# Fitting a nanobody to a DUF433 domain-containing protein

The site on this bacterial DUF433 domain-containing protein poses a problem of mixed chemistry. Its helices expose leucine, isoleucine and phenylalanine side chains, with charged and polar groups close by. A binder has to cover the oily surface while compensating any polar group that it takes away from water.

Target sequence: MATKTLDQHIEVTPGIAGGKPRIAGHRITVQNIVIWHERIGKSVDEIVSEYDLTLADVYAALAYYYDHRSEIDHDIEESKAFIEALRESAPSKLKQKLHEAED

Starting nanobody: DVQLVESGGGLVQAGGSLRLSCAASGFTSSRSVSYWGRQAPGKGREWVSFIFDYNGPTAYASSVKGRFTISRDNAKNTLYLQMNNLKPEDTALYYCAKFNFKNLDGSLFSWGQGTQVTVSS

Folding the sequences together gives this model.
């Protein structure tokens, strides 16, 4: 009987989620989990409930983050820079929609 | 479902030019954003340029501004990146993506596998 390891929860696939580390079978990335839990302050239970993940999925993502911290932190910073550039460039109607999507 | 296929990469001398293409199939949208990103060896991903579809504004990362030009041909559903005055630091895998604004939390809905650009000194 095969035993599932923590590495089996996380996939990196070219062409899926930009090749960013993600939860296996989902488009939710390790970066997403880190932002939600570490930056926004959502509990693991909230994340599990809101996104139809398992506790093992979320804890594996957090473990992956601490093993790949510089990579994930860099990706988070680049995403922030991109979002800011997008907001600065958007027409007024789209700026409103961008703010609503973040709420 | 949309599929994105990049092309036009290759080896070029510093100072040279390349034009990248990103052909989209199976998708039509008037309210999306089209995007070029890149990943250099040993570095994280970075955005390069984007355009709001259907005559929307463009934007560029500071490292490529004035040298790269993004454009679209909506009739062909194709995104372009004209790269001029290429530098060795532009060496990277270039990839396109297409998304709507509800995917800005890092969950992009469609990516290509990329096309390699190598700039020799």
């Amino acid at each position: 009987m095969a035993t599932k390891t923590l590495d089996q929860h996380i996939e990196v696939t070219p062409g899926i989620a930009g090749g960013k580390p993600r939860i296996a079978g989902h488009r939710i990335t390790v970066q997403n989990i880190v932002i939600w839990h570490e930056r926004i302050g959502k509990s693991v239970d909230e994340i599990v409930s809101e996104y139809d993940l398992t506790l093992a999925d979320v804890y594996a993502a957090l473990a992956y983050y601490y093993d790949h911290r510089s990579e994930i932190d860099h990706d988070i910073e680049e995403s922030k820079a991109f979002i800011e550039a997008l907001r600065e460039s958007a027409p007024s109607k789209l700026k409103q929609k961008l703010h609503e999507a973040e709420d | 479902d949309v599929q994105l296929v990049e092309s036009g990469g290759g080896l070029v001398q510093a100072g040279g030019s390349l034009r990248l293409s990103c052909a989209a199939s199976g998708f039509t949208s008037s309210r999306s954003v089209s995007y070029w990103g890149r990943q250099a060896p040993g570095k994280g991903r970075e955005w390069v340029s984007f355009i709001f579809d259907y005559n929307g504004p463009t934007a560029y990362a500071s490292s490529v501004k004035g040298r790269f030009t993004i454009s679209r041909d909506n009739a062909k559903n194709t995104l372009y990146l004209q790269m001029n005055n290429l530098k060795p630091e532009d060496t990277a895998l270039y990839y396109c993506a297409k998304f709507n604004f509800k995917n800005l939390d890092g969950s992009l809905f469609s990516w290509g596998q990329g096309t390699q650009v190598t700039v020799s000194s």

All structures and changes in binding here come from prediction, and none from measurement. Residues are numbered sequentially along each chain, without an antibody numbering scheme. Each mutant is compared with the parent, meaning the best design up to that point, and CDR1, CDR2 and CDR3 are the nanobody's binding loops.

## The CDR loops along the target's helices

Problem. The binder's Pro57, in CDR2, rests against target Pro91, while Lys102 in CDR3 grazes target Ala101. What does P57L + K102G do?

Solution. Predicted binding is reduced, and the parent stays. The mutant cannot be placed reliably on the target, and neither replacement can be blamed alone.

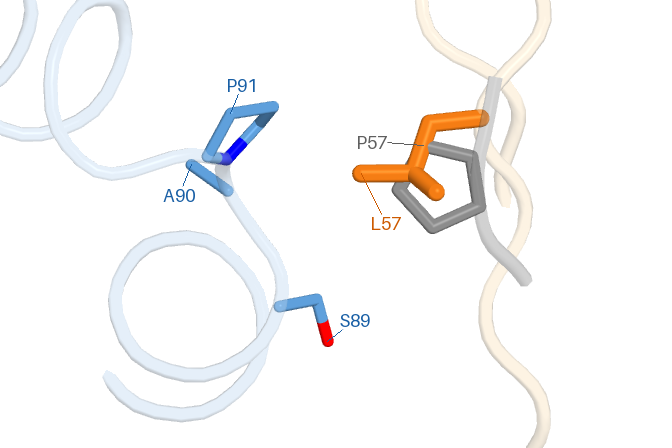
P57L near target Ser89, Ala90 and Pro91, with the old side chain gray, the new one orange and target residues blue. The close-ups each come from a single predicted structure, whose polar contacts are dashed; a bond that most other predictions lack is treated as absent in the text.

Problem. Phe52 in CDR2 lies against target Leu86, Ser89, Ala90 and Leu94. How does F52Y fare?

Solution. It is computed to be unfavorable and is dropped. No dependable binding geometry emerges, but the added hydroxyl may be costly to bury among leucines.

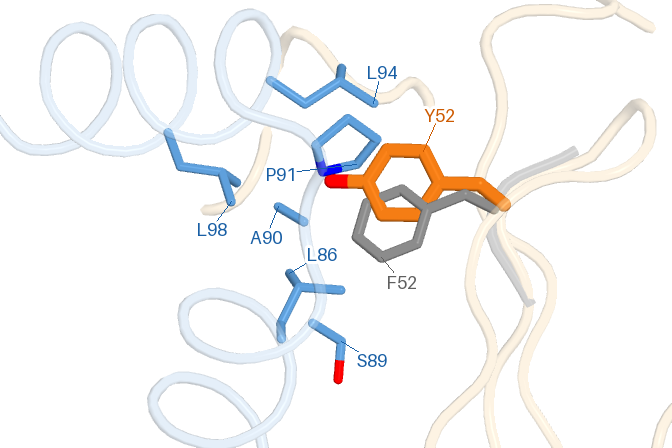
F52Y overlaid on the parent's pose, near target Leu86, Ser89 and Leu94.

Problem. In CDR3, Phe101 contacts target Leu94 and Leu98, and Asp105 brushes target Asn32 and Trp36. What follows from F101I + D105Q?

Solution. Predicted binding is improved, and this mutant becomes the parent. Ile101 meets the same two leucines, while Gln105 lightly contacts target Ala101 and Glu102. A branched aliphatic side chain may fit the leucines better than a ring, though the pair shares the credit.

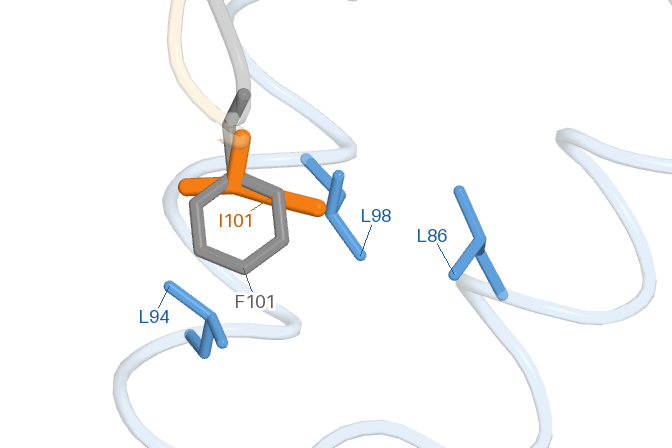
F101I beside target Leu86, Leu94 and Leu98.

Problem. The binder's Pro57 now touches target Ser89 and Pro91, and Ser107 in CDR3 just reaches target Asn32. What is the effect of P57Y + S107L?

Solution. Predicted binding is greatly reduced, so the parent is kept. Both side chains grow and could crowd the target, but without a trustworthy model of the complex this is a guess.

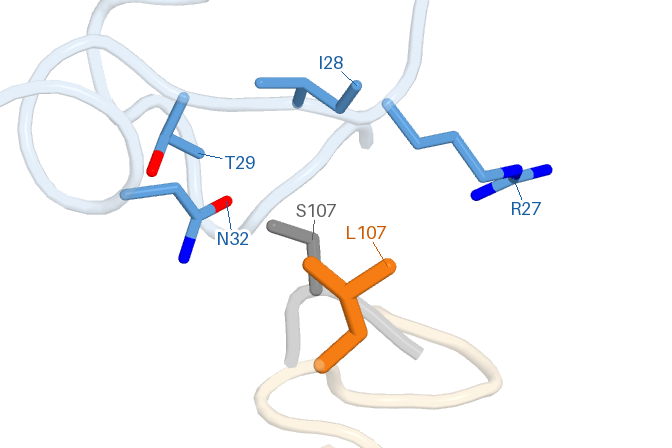
S107L overlaid on the parent's pose, near target Arg27, Ile28, Thr29 and Asn32.

Problem. Val33 in CDR1 touches target Leu86, and Phe50 in CDR2 spans target Phe82, Ala85, Leu86 and Ser89. How does V33W + F50M compare?

Solution. The pair is computed to be strongly unfavorable and is discarded. Its placement is uncertain. Adding a large ring at one position and removing a ring at the other may upset their shared fit around target Leu86.

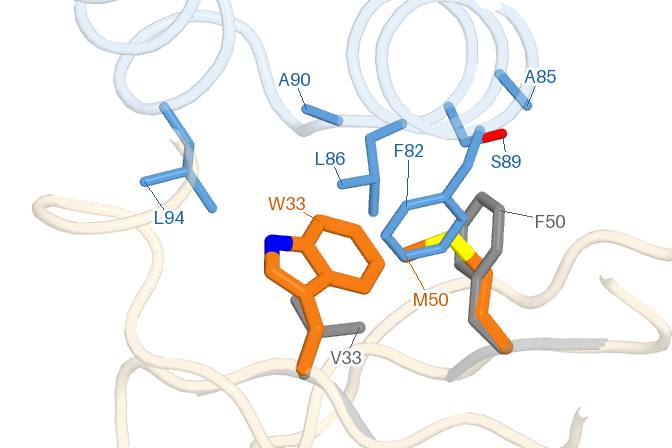
V33W + F50M overlaid on the parent's pose, near target Phe82, Ala85, Leu86 and Ser89.

Problem. F50N changes only the binder's ring over target Phe82, Ala85, Leu86 and Ser89. What happens?

Solution. Predicted binding is sharply reduced, and Phe50 stays. No reliable complex is obtained. A short polar amide is probably a poor cover for this largely nonpolar helix face.

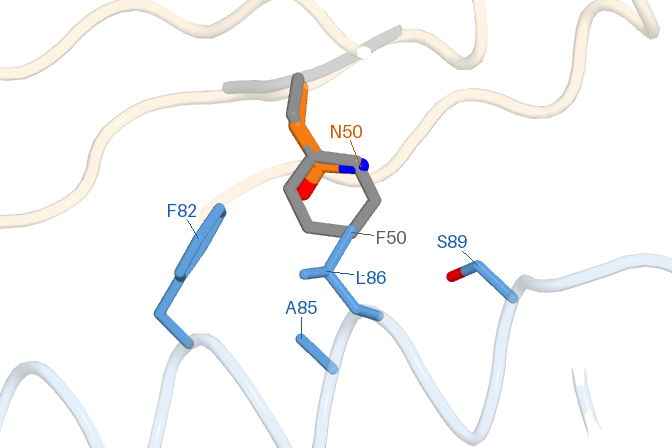
F50N overlaid on the parent's pose, facing target Phe82, Ala85, Leu86 and Ser89.

Problem. P57V exchanges the binder's proline, against target Ser89 and Pro91, for a nonpolar residue of similar size. What is the result?

Solution. It is computed to be highly unfavorable and is set aside. The mutant has no well-defined position on the target. Proline restricts the backbone as valine cannot, so it may help hold CDR2 in shape.

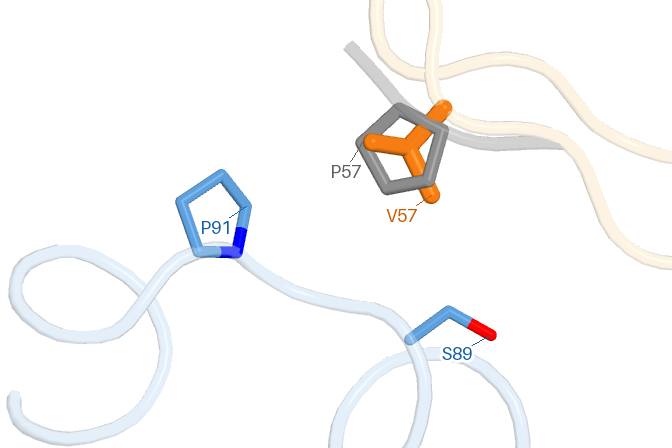
P57V overlaid on the parent's pose, beside target Ser89 and Pro91.

## The polar margin and the helical face

Problem. Gly106 in CDR3 makes only glancing contact with target Asn32. What does G106D do?

Solution. Predicted binding is improved, and Asp106 joins the parent. Its carboxylate forms a salt bridge with target Lys20. Elsewhere, the binder's Ser107 backbone gains a hydrogen bond to target Arg27, and binder Phe52 and Leu104 gain contact with target Leu98 and Ile83, respectively. The charge pair plausibly anchors CDR3 and helps the surrounding interface settle.

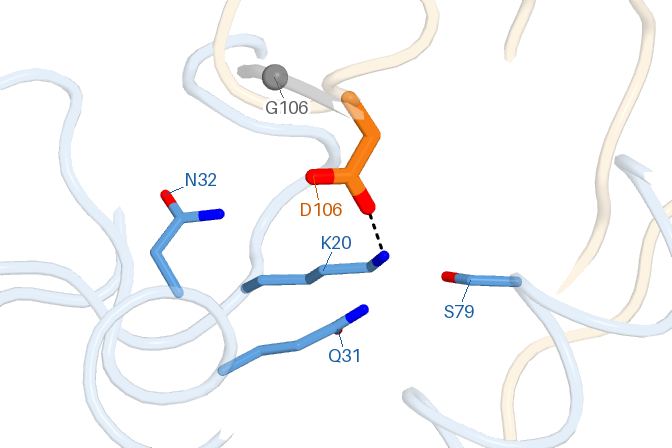
G106D near target Lys20, Gln31, Asn32 and Ser79, with the old binder overlaid on the new pose.

Problem. The binder's Phe50 still covers target Phe82, Ala85, Leu86 and Ser89. How does F50I, which keeps the position hydrophobic, fare?

Solution. Predicted binding is greatly reduced, and the parent stands. The modelled complex is unreliable, but hydrophobicity alone seems insufficient. The reach and flat face of the ring probably matter too.

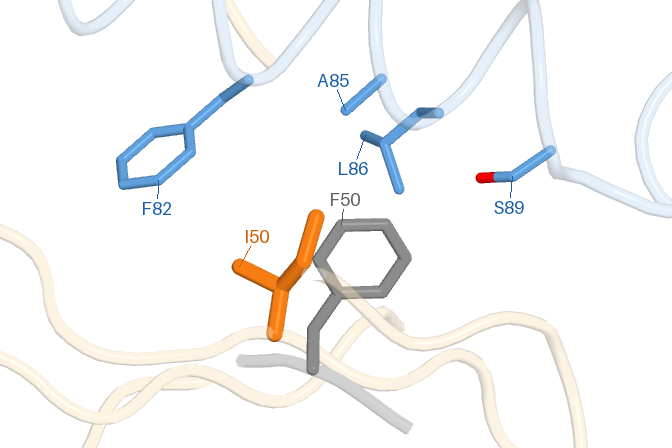
F50I facing target Phe82, Ala85, Leu86 and Ser89.

Problem. Arg31 in CDR1 lies against target Lys97, another positive charge, and binder Asp106 pairs with target Lys20. What comes of R31D + D106F?

Solution. Predicted binding is essentially unchanged, so neither replacement is kept. Asp31 forms a salt bridge with target Lys97, while Phe106 gives up the Lys20 bridge and leans on target Phe82. The binder's Arg45 also loses its hydrogen bond to the backbone of target Gly18. A gain and a loss may be cancelling.

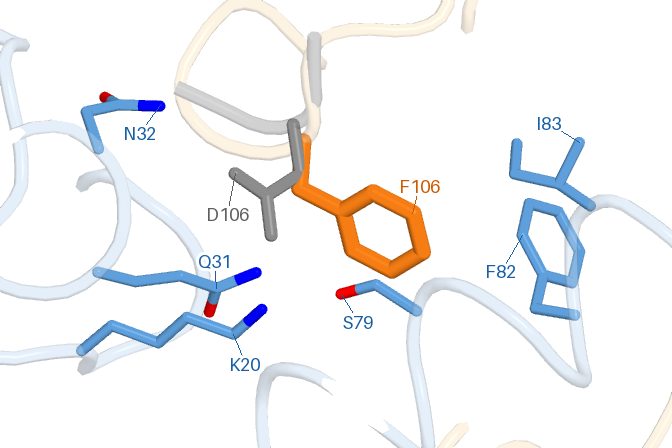
D106F among target Lys20, Asn32, Ser79 and Phe82.

Problem. The binder's Ser107 hydrogen-bonds to target Asn32 and, through its backbone, to target Arg27. What is the effect of S107W?

Solution. It is computed to be unfavorable, and serine stays. Trp107 lies against target Ile35, Ser79 and Ile83, and its backbone bonds to Asn32. The binder's Asp106 gains hydrogen bonds to target Asn32 and Tyr51 but loses its bridge to Lys20. The new contacts apparently fail to repay the disturbed polar network.

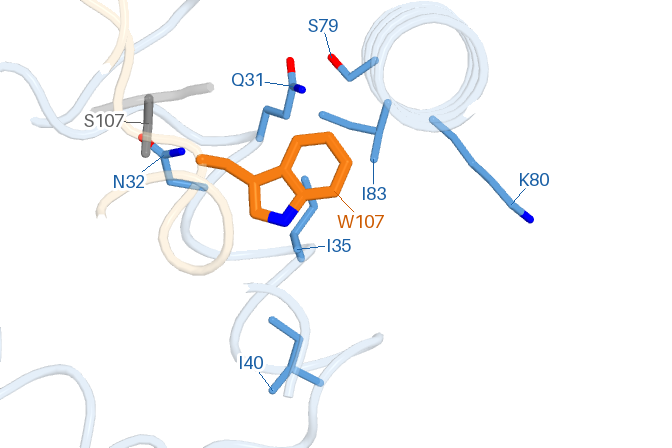
S107W near target Asn32, Ile35, Ser79 and Ile83, with the old binder overlaid on the new pose.

Problem. Ala59 in CDR2 only skims target Ser89. How does A59Y compare with the parent?

Solution. Predicted binding is much reduced, and alanine is retained. There is no dependable structure to explain why, though a tyrosine may simply lack room here.

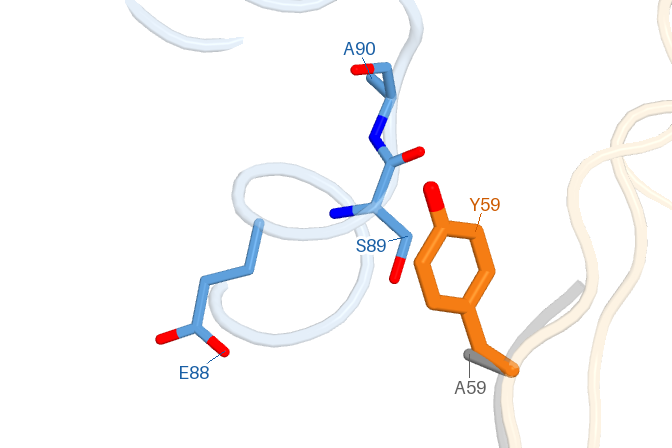
A59Y overlaid on the parent's pose, near target Glu88, Ser89 and Ala90.

Problem. Phe99 in CDR3 contacts target Phe82 and Leu86. What does F99L do?

Solution. It is computed to be about neutral, and the parent is kept. Leu99 holds on to target Phe82 but no longer reaches Leu86. In the binder's framework, Arg45 loses a salt bridge to target Glu71, and Gln113 loses contact with target Pro14. A smaller hydrophobe seems adequate despite these losses.

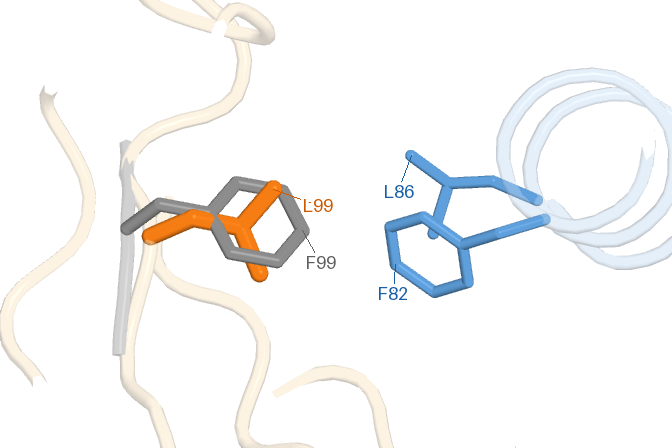
F99L beside target Phe82 and Leu86.

## The edges of the site

Problem. The binder's Pro57 sits against target Pro91, and its Gln105 now brushes target Asn32 and Trp36. What follows from P57V + Q105G?

Solution. Predicted binding is reduced, and both are dropped. Val57 only grazes target Ser89, Gly105 has no consistent partner, and binder Ser107 loses its hydrogen bond to target Asn32. The earlier result for P57V alone makes valine a likely contributor, although glycine could also loosen CDR3.

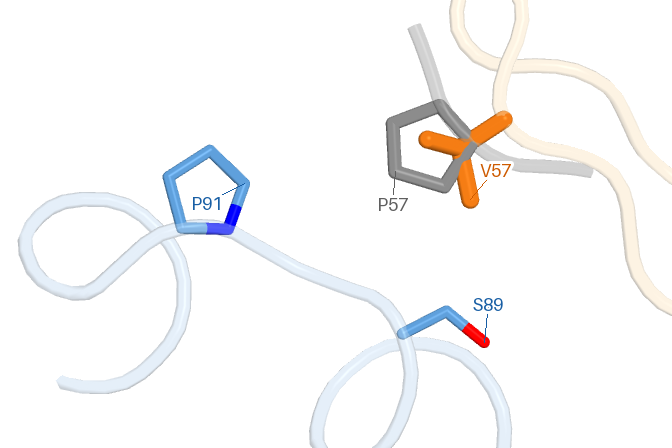
P57V beside target Ser89 and Pro91.

Problem. The binder's Arg31 remains close to target Lys97. What does R31D do by itself?

Solution. It is computed to be favorable and is carried forward. Asp31 turns a like-charge encounter into a salt bridge, the likely source of the gain, although binder Lys102 now comes near target Lys97. Since R31D + D106F is neutral against the same parent, D106F appears to cancel this benefit.

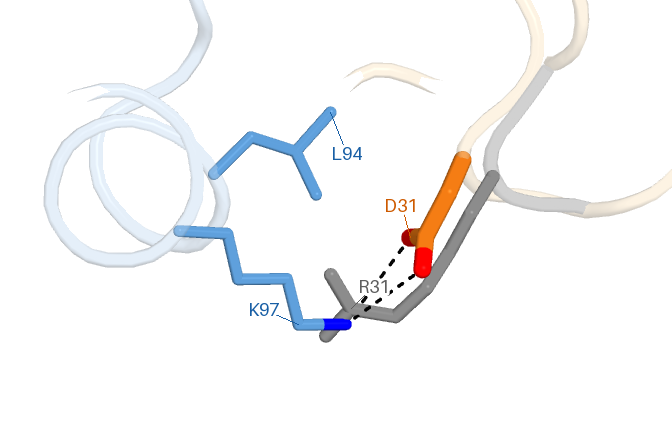
R31D beside target Leu94 and Lys97.

Problem. The binder's Gln105 makes marginal contact with target Asn32 and Trp36. How does Q105D, which restores the starting residue, fare?

Solution. Predicted binding is improved, giving a new parent. Asp105 hydrogen-bonds to target Asn32, its neighbor Asp106 gains a hydrogen bond to target Ser79, and binder Lys102 is no longer close to target Lys97. The shorter, charged side chain may organize this part of CDR3. This also hints that F101I drives the earlier gain from F101I + D105Q, though the loop has since acquired Asp106.

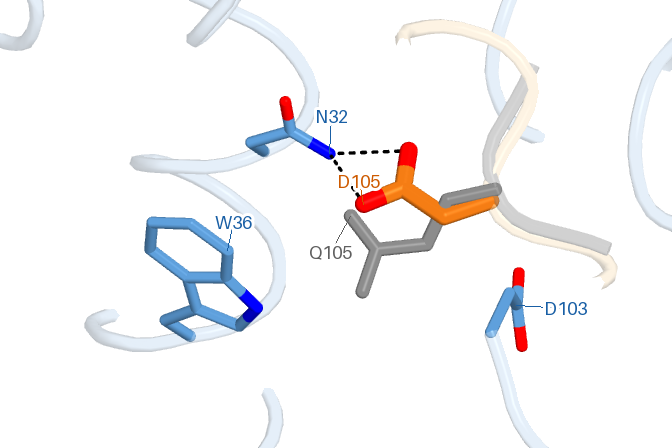
Q105D near target Asn32, Trp36 and Asp103.

Problem. In this parent, binder Ser107 keeps its hydrogen bonds to target Arg27 and Asn32. What is the result of S107F?

Solution. It is computed to be strongly unfavorable and is rejected. Phe107 meets target Ile35, Ser79 and Ile83 but makes neither of serine's bonds. The bonds from binder Asp105 to target Asn32 and from binder Asp106 to target Ser79 also vanish. As with tryptophan, added nonpolar contact seems a poor trade for the loop's polar interactions.

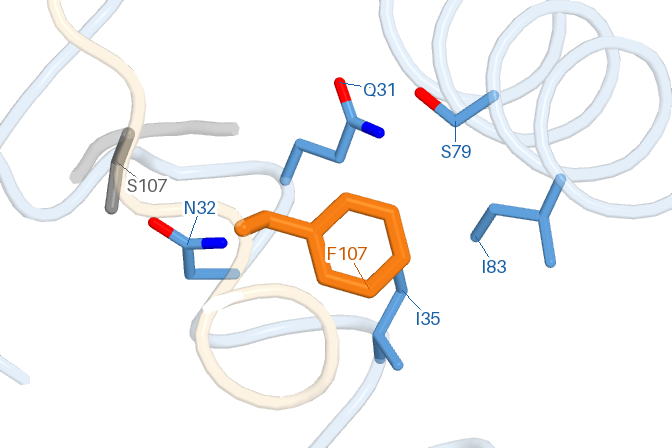
S107F near target Asn32, Ile35, Ser79 and Ile83, with the old binder overlaid on the new pose.

Problem. The binder's Pro57 contacts target Pro91, and its Ser107 bonds to target Arg27 and Asn32. What does the polar pair P57N + S107K do?

Solution. Predicted binding is greatly reduced, and the parent remains. Asn57 scarcely reaches target Ser89 and Pro91. Lys107 lies along target Arg27 and Ile28 without serine's hydrogen bonds, and binder Asp105 and Asp106 lose theirs to target Asn32 and Ser79. Either replacement, or both, could be responsible.

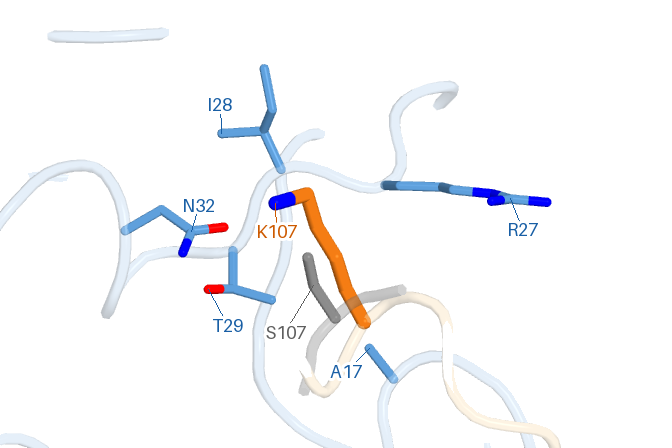
S107K near target Arg27, Ile28, Thr29 and Asn32.

Problem. The binder's Phe52 now contacts target Leu86, Ser89, Ala90, Pro91, Leu94 and Leu98. How does F52Y fare in this setting?

Solution. It is again computed to be unfavorable, so Phe52 stays. Tyr52 keeps most of these contacts and adds a hydrogen bond to the backbone of target Leu86, but loses Leu98. That bond probably does not repay the cost of stripping water from the hydroxyl and fitting it in.

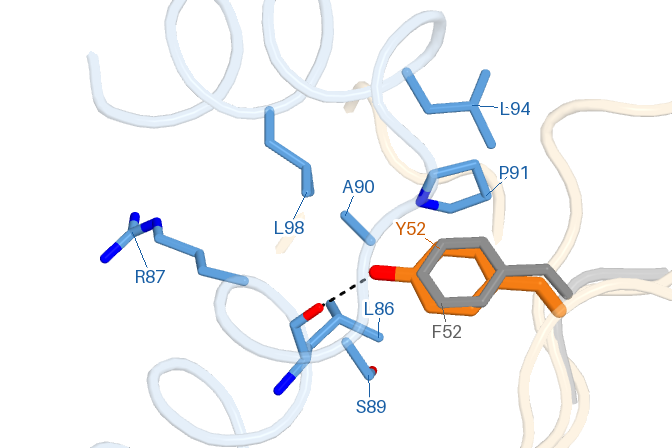
F52Y among target Leu86, Ser89, Pro91, Leu94 and Leu98.

## The whole interface

The best design overall differs from the start by R31D + F101I + G106D. Its predicted binding is greatly improved over the start, and its interface is modelled with confidence.

Final nanobody: DVQLVESGGGLVQAGGSLRLSCAASGFTSSDSVSYWGRQAPGKGREWVSFIFDYNGPTAYASSVKGRFTISRDNAKNTLYLQMNNLKPEDTALYYCAKFNIKNLDDSLFSWGQGTQVTVSS

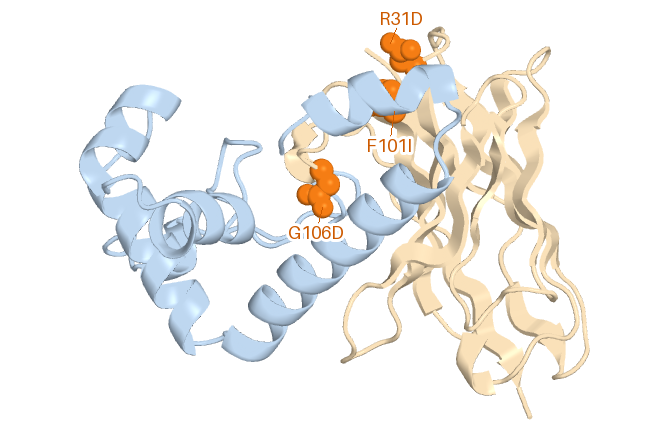
The final complex, with the target pale blue, the binder pale orange and the side chains that differ from the start as orange spheres.

The predictions favor a closely fitted nonpolar cover for target Phe82, Leu86, Leu94 and Leu98. On the binder, this means phenylalanine at 50 and 52, phenylalanine or leucine at 99, and probably isoleucine at 101, with Pro57 against target Pro91. The binder's Val33, Tyr35, Trp47 and Leu104 add to the cover, and its Arg45 and Trp111 meet the target loop around Gly18, though none of these is varied alone.

Around that core, the predictions favor short polar side chains with specific partners. The binder's Asp31 and Asp106 pair with target Lys97 and Lys20, respectively, and its Asp105 and Ser107 hydrogen-bond to target Asn32.

They weigh against a positive charge at binder position 31, losing the ring at 50, adding a hydroxyl at 52, replacing Pro57, and placing a bulky side chain at 59 or 107. At this site, a new contact is expected to help only when it is worth more than the interactions it displaces.